# Antibody Fv substitutions against peptidase M15

The target is peptidase M15, a bacterial protein, and the sequence used may be a single domain of it.

Target: MKRLNDFQLSKHFNLREFMCPCCGRVKIYPDLIEALELLRKYIGAKPIYITSGYRCPEHNRAIGGAPDSDHLYGYAADIVVEGMSGAALALAATAFPTLIKRIGTYDGNSEMVHIGIQDRSPLPSRWGPVWSEQERDDKNA

The binder is an antibody Fv with a heavy chain (HC) and a light chain (LC), each numbered sequentially.

Starting design: VH: EVKLVESGGGLVQPGGSLSLSCAASGFFFRVHFMTWVRQPPGKALEWLALIGNSAHSSTTEYSASVKGRFTISRDNSQSILYLQMNALRAEDSATYYCTRGMRGYYSSDYWGQGTTLTVSS VL: DIQMTQSPASLSVSVGETVTITCRATKNVNDLFAWYQQKQGRSPQLLVYAADRLMDGVPSRFSGSGSGTQFSLRINSLQSEDFGNYYCQHHFNGRSTFGGGTKLEIK

Folding the sequences together gives this model.
């Protein structure tokens, strides 16, 4: 029997981790997987949990996602690491600027971080409560 | 070492309300979908509600039998799952189970022991 | 909601026999499908996930098969500890339904 999205993309990440939970569809890019593997190694090989990968338009609307969300295109993953704050995880992600183009944080979820592999200018490259206004302006400049 | 412990069951009159809780331990709670399932005495399992592993209150689903009357919620800092039950009816009498959704597959890989609700006239 | 038709509703069989329990979904649920065993007085336990993957510790005499709308659980060489209730379940489109159950009794 052929299993839905059961394909190992890299040493630590399977395609199934990135599928839309409502329909099982998936979009993913090699740069996102490479970024996640590098980040995982950088933070001491702690497991990185994917809380959201690709979102189909219907699911994205249902959860209140932005109309032009990175998740709609497979450019991003929301991630958490047990025992790390979102601030620490977001800071760690800045070590990989050639792969991780966008780093977002969330009000009401102090542990979850959005990482995106596509520059979406003029959309901000840093957003949410972890970043100072100066950090956001510097990255956009 | 994964544990799910339900509490809050009891005897309630029709039309009444009750809140169940489920204390979770031994795993990274916030990355799992969580569900409530009930089983009336001698009857089949019935899925009731699901809450996602994303933003706490934004990804919920309900069976038609409880939608509008029951509210699932979670506290990720305390690792507690809740079920607020309103407008209770005799057919809501059951054992209520808290379950953990298996990452990537969503099947209920761990179940609590259950807490019993009796709605009697 | 997707309906699950589980059959048979009950079976009376002897130790050593082979049994097959089936479930039909009213819509394609891909491989987001599971089987559970519930012994009297206990909570359900997951046996099979993703239609055909056995949980750790489940004996190899159990096997799941199927995809889409048709699913089966097969128990070869039934043992005395296998008697109890069995339930199928799907997860699809954010929602879930259990089958009506199968009571497996000793003959």
């Amino acid at each position: 029997m052929k299993r839905l999205n059961d394909f190992q993309l890299s040493k630590h990440f399977n395609l199934r981790e990135f599928m839309c939970p409502c329909c099982g569809r998936v979009k993913i890019y090699p740069d996102l997987i490479e970024a996640l593997e590098l980040l995982r190694k950088y933070i001491g090989a702690k497991p990185i949990y994917i809380t959201s990968g690709y979102r189909c338009p219907e699911h994205n609307r249902a959860i209140g996602g932005a109309p032009d969300s990175d998740h709609l295109y497979g450019y991003a993953a929301d991630i958490v690491v047990e025992g790390m704050s979102g601030a620490a995880l977001a800071l760690a992600a800045t070590a990989f600027p050639t792969l991780i183009k966008r780093i977002g944080t969330y009000d009401g979820n102090s542990e979850m971080v959005h990482i995106g592999i596509q520059d979406r200018s003029p959309l901000p490259s840093r957003w949410g409560p972890v970043w100072s206004e100066q950090e956001r302006d510097d990255k956009n400049a | 070492e994964v544990k799910l412990v339900e509490s809050g069951g009891g005897l309630v009159q029709p039309g009444g309300s009750l809140s169940l809780s489920c204390a979770a331990s031994g795993f990274f709670f916030r990355v799992h979908f969580m569900t409530w399932v009930r089983q009336p005495p001698g009857k089949a399992l019935e899925w009731l509600a699901l809450i996602g592993n994303s933003a706490h209150s934004s990804t919920t689903e309900y069976s038609a039998s409880v939608k509008g009357r029951f509210t699932i919620s979670r506290d990720n800092s305390q690792s507690i799952l809740y079920l607020q039950m309103n407008a209770l009816r005799a057919e809501d009498s059951a054992t209520y189970y808290c379950t953990r959704g298996m990452r990537g597959y969503y099947s209920s890989d761990y179940w609590g022991q259950g807490t019993t609700l009796t709605v009697s006239s | 909601d997707i309906q699950m038709t589980q059959s048979p509703a009950s079976l009376s069989v002897s130790v050593g026999e082979t049994v097959t329990i089936t479930c039909r979904a009213t819509k394609n649920v891909n491989d987001l499908f599971a089987w559970y065993q519930q012994k009297q007085g206990r909570s359900p336990q997951l046996l099979v996930y993703a239609a055909d993957r056995l949980m750790d510790g489940v004996p190899s005499r159990f096997s799941g098969s199927g995809s889409g709308t048709q699913f089966s659980l097969r128990i070869n060489s039934l043992q005395s500890e296998d008697f109890g209730n069995y339930y199928c379940q799907h997860h699809f489109n954010g929602r879930s339904t259990f089958g009506g159950g199968t009571k497996l009794e000793i003959k």

The site spans loops near the target's N-terminus and around Pro21 to Arg25, helical residues Arg16, Glu17, His59 and Ile63, and a strand running from Tyr49 to Ser52, with Val80 and Glu111 nearby. All structures and effects here come from computational prediction, not measurement. Residues without an HC or LC label are the target's.

## CDR-L1 and CDR-H1

Step 1 is LC D31F. In CDR-L1, LC Asp31 forms a salt bridge with Arg16, hydrogen-bonds to the Leu4 backbone and lies against Arg3 and Leu4. The substitution yields a binder predicted to grip the target far less firmly than the starting design. No reliable bound arrangement emerges. A phenyl ring can replace neither polar interaction, which probably matters between two arginines.

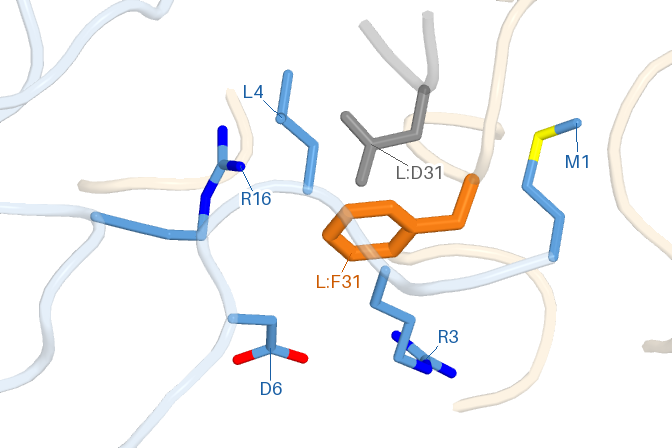
LC D31F near Arg3, Leu4 and Arg16, with the old side chain gray, the new one orange and target residues blue. Only one of the repeated predictions is pictured each time, with dashes for its possible hydrogen bonds; the description keeps to bonds found in a majority of the models.

Step 2 is HC F28K + LC D31Y. HC Phe28, in CDR-H1, rests on Tyr49, Val80, Val81 and Glu82, while LC Asp31 holds Arg16 and Leu4. On a quick pass, the pair seems to hurt predicted binding badly. The placement is again uncertain. Another aromatic at LC 31 could be explanation enough, so the lysine's effect is unknown.

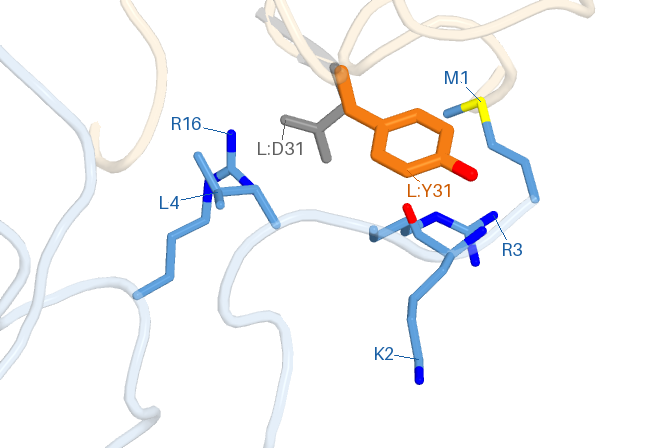
LC D31Y, overlaid on the earlier design's pose, near Arg3, Leu4 and Arg16.

## The CDR3 loops

Step 3 is LC G94L. LC Gly94, in CDR-L3, only grazes Pro21 and Cys22. The variant's modelled interaction gains greatly in strength, and it becomes the running best. The leucine sits against both residues, probably covering nonpolar surface that glycine leaves open. Elsewhere, HC His56 gains hydrogen bonds to His59 and the Thr51 backbone, and HC Val31 reaches Thr51. LC Asp31 lets go of Leu4, and HC Thr59 of Ile63.

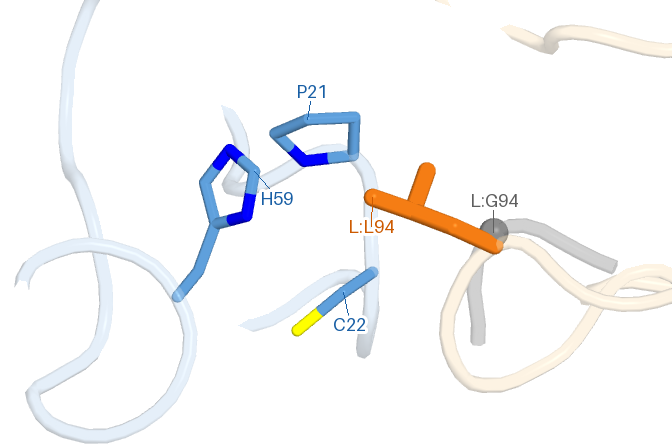
LC G94L beside Pro21, Cys22 and His59.

Step 4 is HC Y105W. HC Tyr105, in CDR-H3, touches Asp6 and Arg16 and hydrogen-bonds to Asp6. The resulting binder is expected to grip less firmly than the running best. Tryptophan keeps both neighbors but loses the hydrogen bond, suggesting that the hydroxyl is worth more here than a larger ring. The cost stands even though LC Asp31 regains its bond to Leu4.

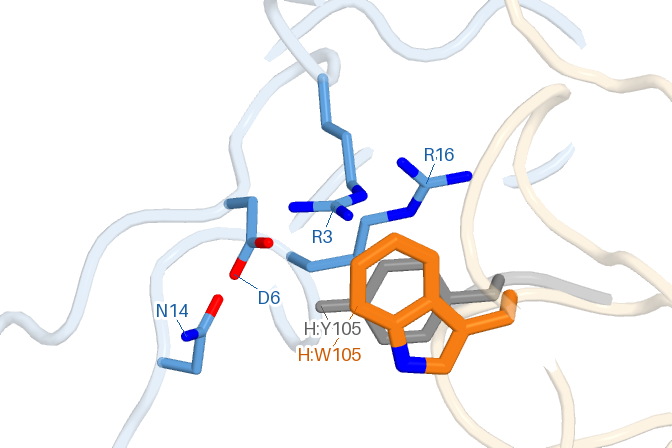
HC Y105W beside Asp6 and Arg16.

Step 5 is LC F92Y. LC Phe92, in CDR-L3, leans on Cys23. The substitution seems neutral for predicted binding and is not kept. Tyrosine makes the same contact, and its hydroxyl appears to find no partner on the target.

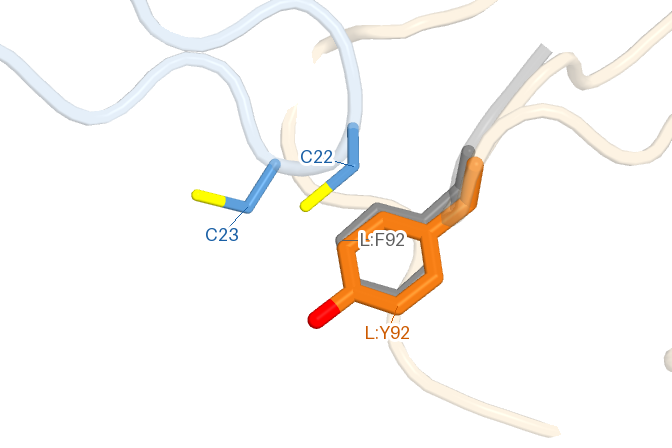
LC F92Y beside Cys22 and Cys23.

## Around the target's strands

Step 6 is HC R30W + LC Y49N. HC Arg30, in CDR-H1, pairs with Glu111, while framework residue LC Tyr49 has no consistent target contact. The computed interaction loses a great deal of strength against the running best. Tryptophan reaches Val80 and Asn109 but gives up the salt bridge, and LC Asn49 stays clear of the target. HC Asn53 also loses its bond to the Thr51 backbone, and HC Arg103 its bridge to Glu17. Lost polar contacts may be responsible, but so may weaker framework support for the loops.

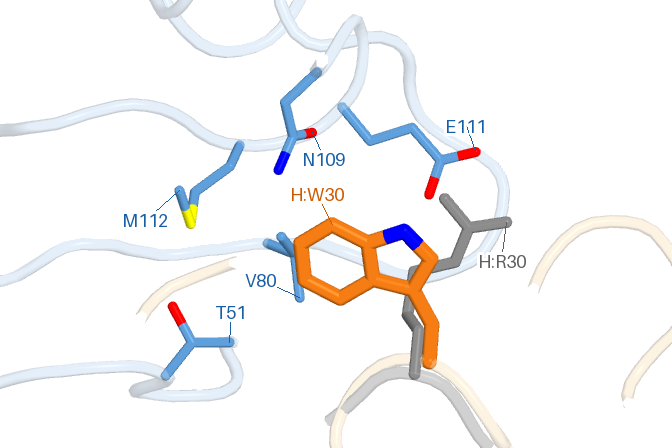
HC R30W near Val80, Asn109 and Glu111.

Step 7 is HC R103P. HC Arg103, in CDR-H3, bridges to Glu17 and lies along Tyr49. This yields a binder predicted to grip about as firmly as the running best, which stays in place. Proline makes no lasting target contact, so the contacts do not explain the tie. Perhaps an exposed salt bridge adds little.

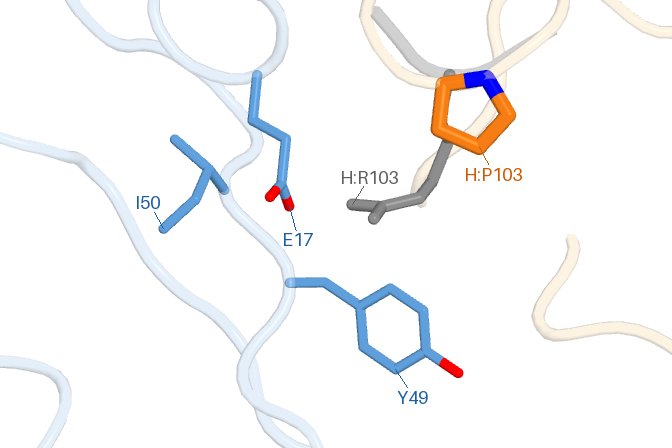
HC R103P near Glu17, Tyr49 and Ile50.

Step 8 is HC H56E. HC His56, in CDR-H2, touches Pro21, Ser52 and His59 and hydrogen-bonds to His59 and the Thr51 backbone. The substitution seems to help predicted binding and joins the running best. Glutamate keeps only His59, for which a carboxylate may be the better hydrogen-bond partner.

The gain could also lie elsewhere. HC Ser54 now bonds through its backbone to Asn109, while HC Arg103 and LC Asp31 bond to the backbones of Ile50 and Leu4. Against that, HC Arg103 leaves Glu17, HC Val31 leaves Thr51, and LC Asn30 loses a bond to the Cys23 backbone.

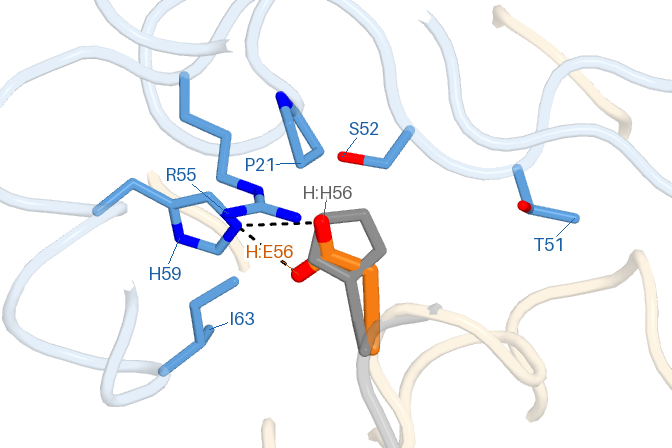
HC H56E among Pro21, Thr51, Ser52 and His59.

## The target's N-terminal loops and the CDR-H2 contact

Step 9 is HC Y106F + LC R53E. HC Tyr106, in CDR-H3, sits on Pro21. LC Arg53, in CDR-L2, bridges to Asp6 while lying against the like-charged Arg3. The variant's modelled interaction is much weaker than that of the running best. Yet the new contacts look reasonable: phenylalanine covers Met19 and Pro21, and glutamate pairs with Arg3. Replacing the Asp6 bridge with a negative charge near that aspartate may be the cost, though the missing tyrosine hydroxyl cannot be ruled out.

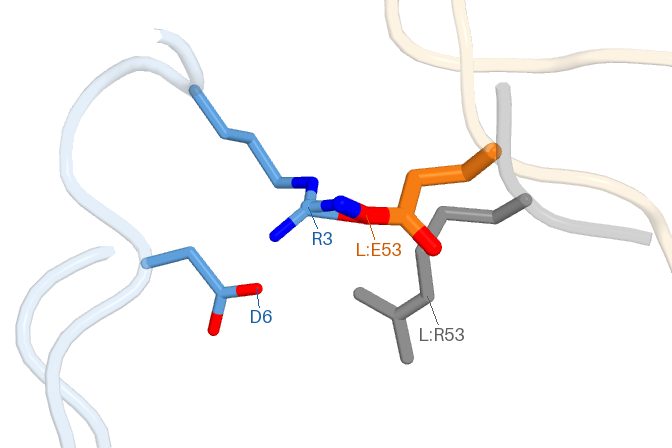
LC R53E beside Arg3 and Asp6.

Step 10 is HC A55G. HC Ala55, in CDR-H2, nestles against Thr51 and Met112. The predicted grip is about as firm as before, so alanine stays. Glycine merely brushes those residues and Ser52. A new hydrogen bond from HC Glu56 to Ser52, plus contact between LC Asp52 and Met1, may offset the missing methyl.

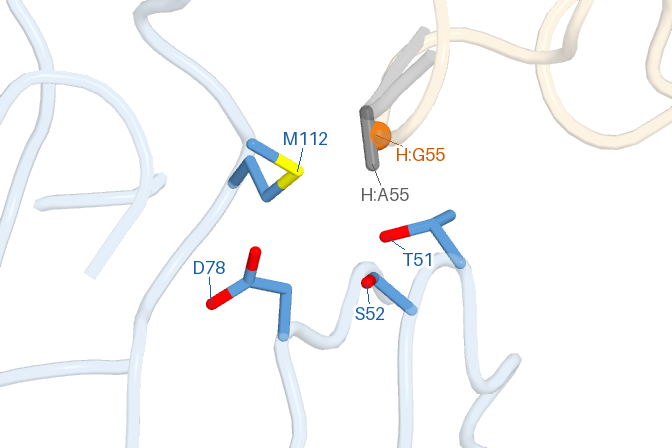
HC A55G near Thr51, Ser52 and Met112.

Step 11 is LC N30R + L32F, both in CDR-L1. LC Asn30 is only just in reach of Leu4 and Cys23, and LC Leu32 of Arg16 and Met19. The pair seems to help computed binding, and both are carried forward. Arginine lies along Leu4 and hydrogen-bonds to the Cys23 backbone, while phenylalanine fits against Leu4, Met19, Cys22, Cys23 and Gly24. HC Val31, HC Tyr106 and LC Phe92 pick up Thr51, Met19 and Cys23 respectively, although LC Asp31 loses its Leu4 bond. Fuller coverage of this largely nonpolar patch is the likely reason, but neither substitution can be credited alone.

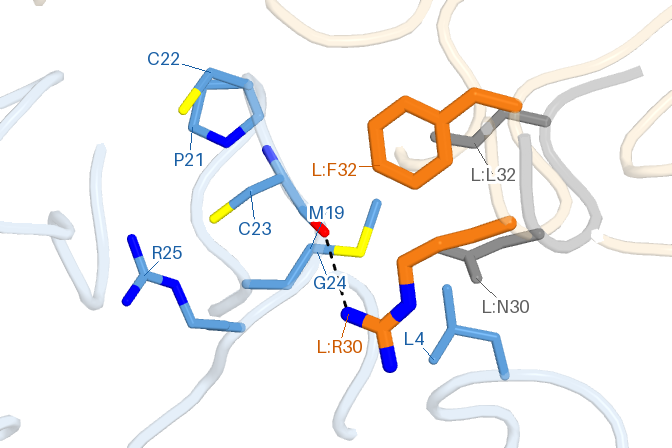
LC N30R + L32F beside Leu4, Met19, Cys22, Cys23 and Gly24.

Step 12 is HC S54N. HC Ser54, in CDR-H2, bonds to Asn109 through its backbone. The modelled interaction keeps roughly the strength of the running best, and serine is retained. Asparagine preserves that bond and adds one from its side chain, which may do little more than replace a bond to water.

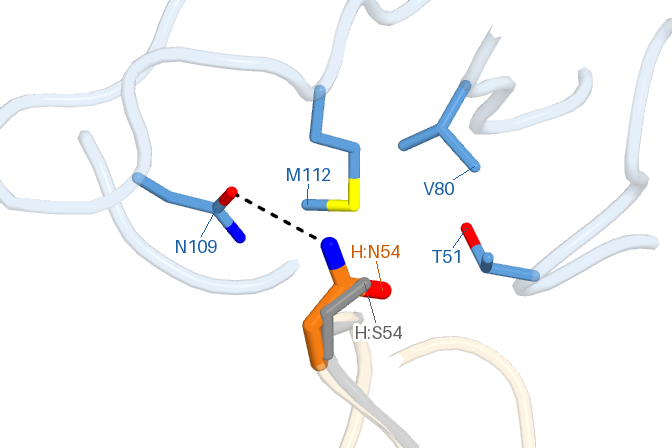
HC S54N near Thr51, Asn109 and Met112.

## CDR-H1, the light-chain loops and CDR-H3

Step 13 is HC V31Y + LC F32H. HC Val31, in CDR-H1, contacts Tyr49 and Thr51, and LC Phe32 covers Leu4, Met19 and Cys22 to Gly24. This binder is predicted to grip far less firmly than the running best. It has no dependable modelled pose. Tyrosine may crowd the strand, histidine may be too polar for its patch, or both.

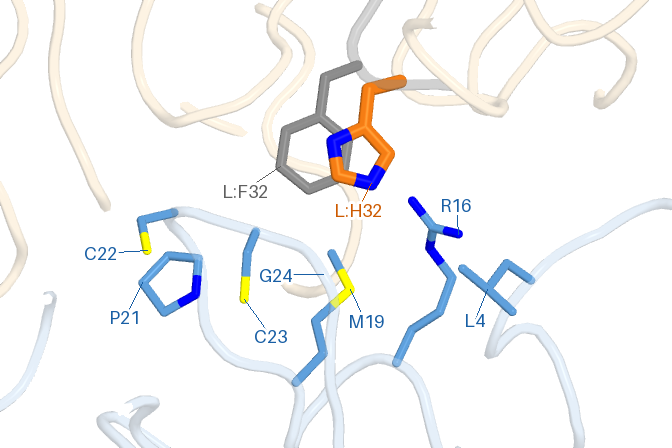
LC F32H near Leu4, Met19, Cys22, Cys23 and Gly24.

Step 14 is HC F28G + LC L94I. HC Phe28 spans Tyr49 and Val80 to Glu82, while LC Leu94 rests on Pro21 and Cys22. The pair seems to hurt predicted binding. Glycine retains only a faint touch on Glu82, whereas isoleucine keeps the leucine's partners and adds His59. HC Arg30 gains a bridge to Glu82 and closer contact with Edge residue Glu111. Losing the ring is the likelier cause, though neither substitution is tested alone.

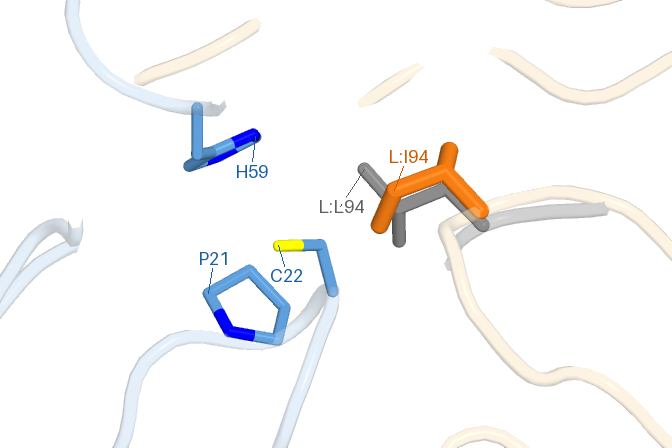
LC L94I beside Pro21, Cys22 and His59.

Step 15 is HC G104P. HC Gly104, in CDR-H3, bonds to Arg16 through its backbone. The computed interaction holds about the same strength, leaving the running best unchanged. Proline keeps the bond and adds contact with Arg16 and Glu17, perhaps balanced by HC Ser58 losing its bond to the Ile63 backbone.

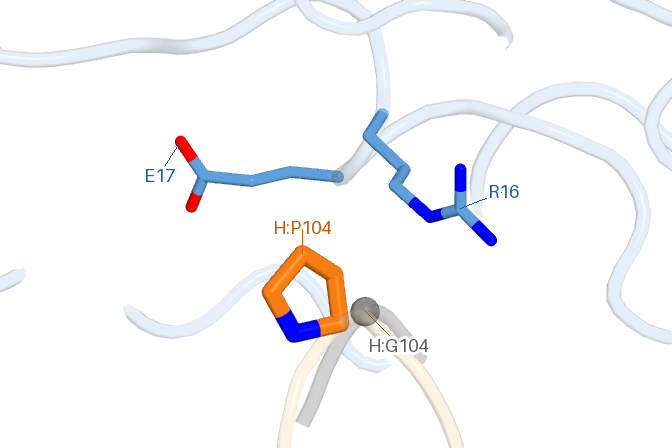
HC G104P beside Arg16 and Glu17.

## The whole interface

The best design overall carries HC H56E and LC N30R + L32F + G94L. Its interface is confidently modelled, and it is predicted to bind far better than the starting design.

Final design: VH: EVKLVESGGGLVQPGGSLSLSCAASGFFFRVHFMTWVRQPPGKALEWLALIGNSAESSTTEYSASVKGRFTISRDNSQSILYLQMNALRAEDSATYYCTRGMRGYYSSDYWGQGTTLTVSS VL: DIQMTQSPASLSVSVGETVTITCRATKNVRDFFAWYQQKQGRSPQLLVYAADRLMDGVPSRFSGSGSGTQFSLRINSLQSEDFGNYYCQHHFNLRSTFGGGTKLEIK

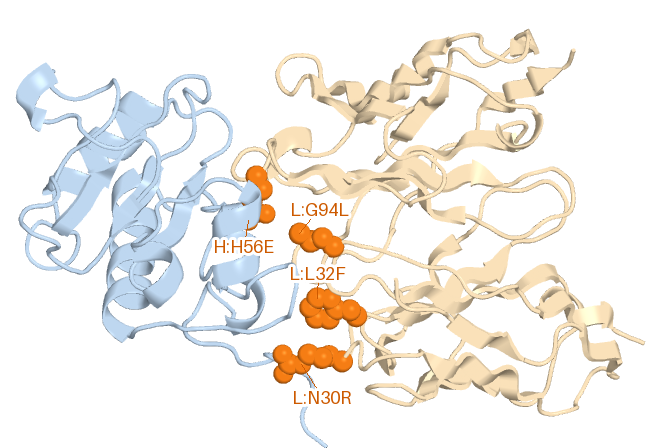
The final complex, with the target pale blue, the binder pale orange and the side chains that differ from the start as orange spheres.

The predictions favor nonpolar coverage of Leu4, Met19 and Pro21 to Gly24. The clearest case is leucine at LC 94, followed by phenylalanine at LC 32 together with arginine at LC 30. They also favor glutamate at HC 56 facing His59, aspartate at LC 31 facing Arg16, and tyrosine over tryptophan at HC 105.

On evidence from paired substitutions only, they favor keeping the HC Phe28 ring on Tyr49 and Val80, the compact HC Val31 on the strand, and the salt bridges from HC Arg30 to Glu111 and LC Arg53 to Asp6. The substitutions tried at HC 54, 55, 103 and 104 and at LC 92 make little predicted difference. What the predictions most clearly disfavor is an aromatic at LC 31, and they also caution against giving up an established polar contact just to add bulk.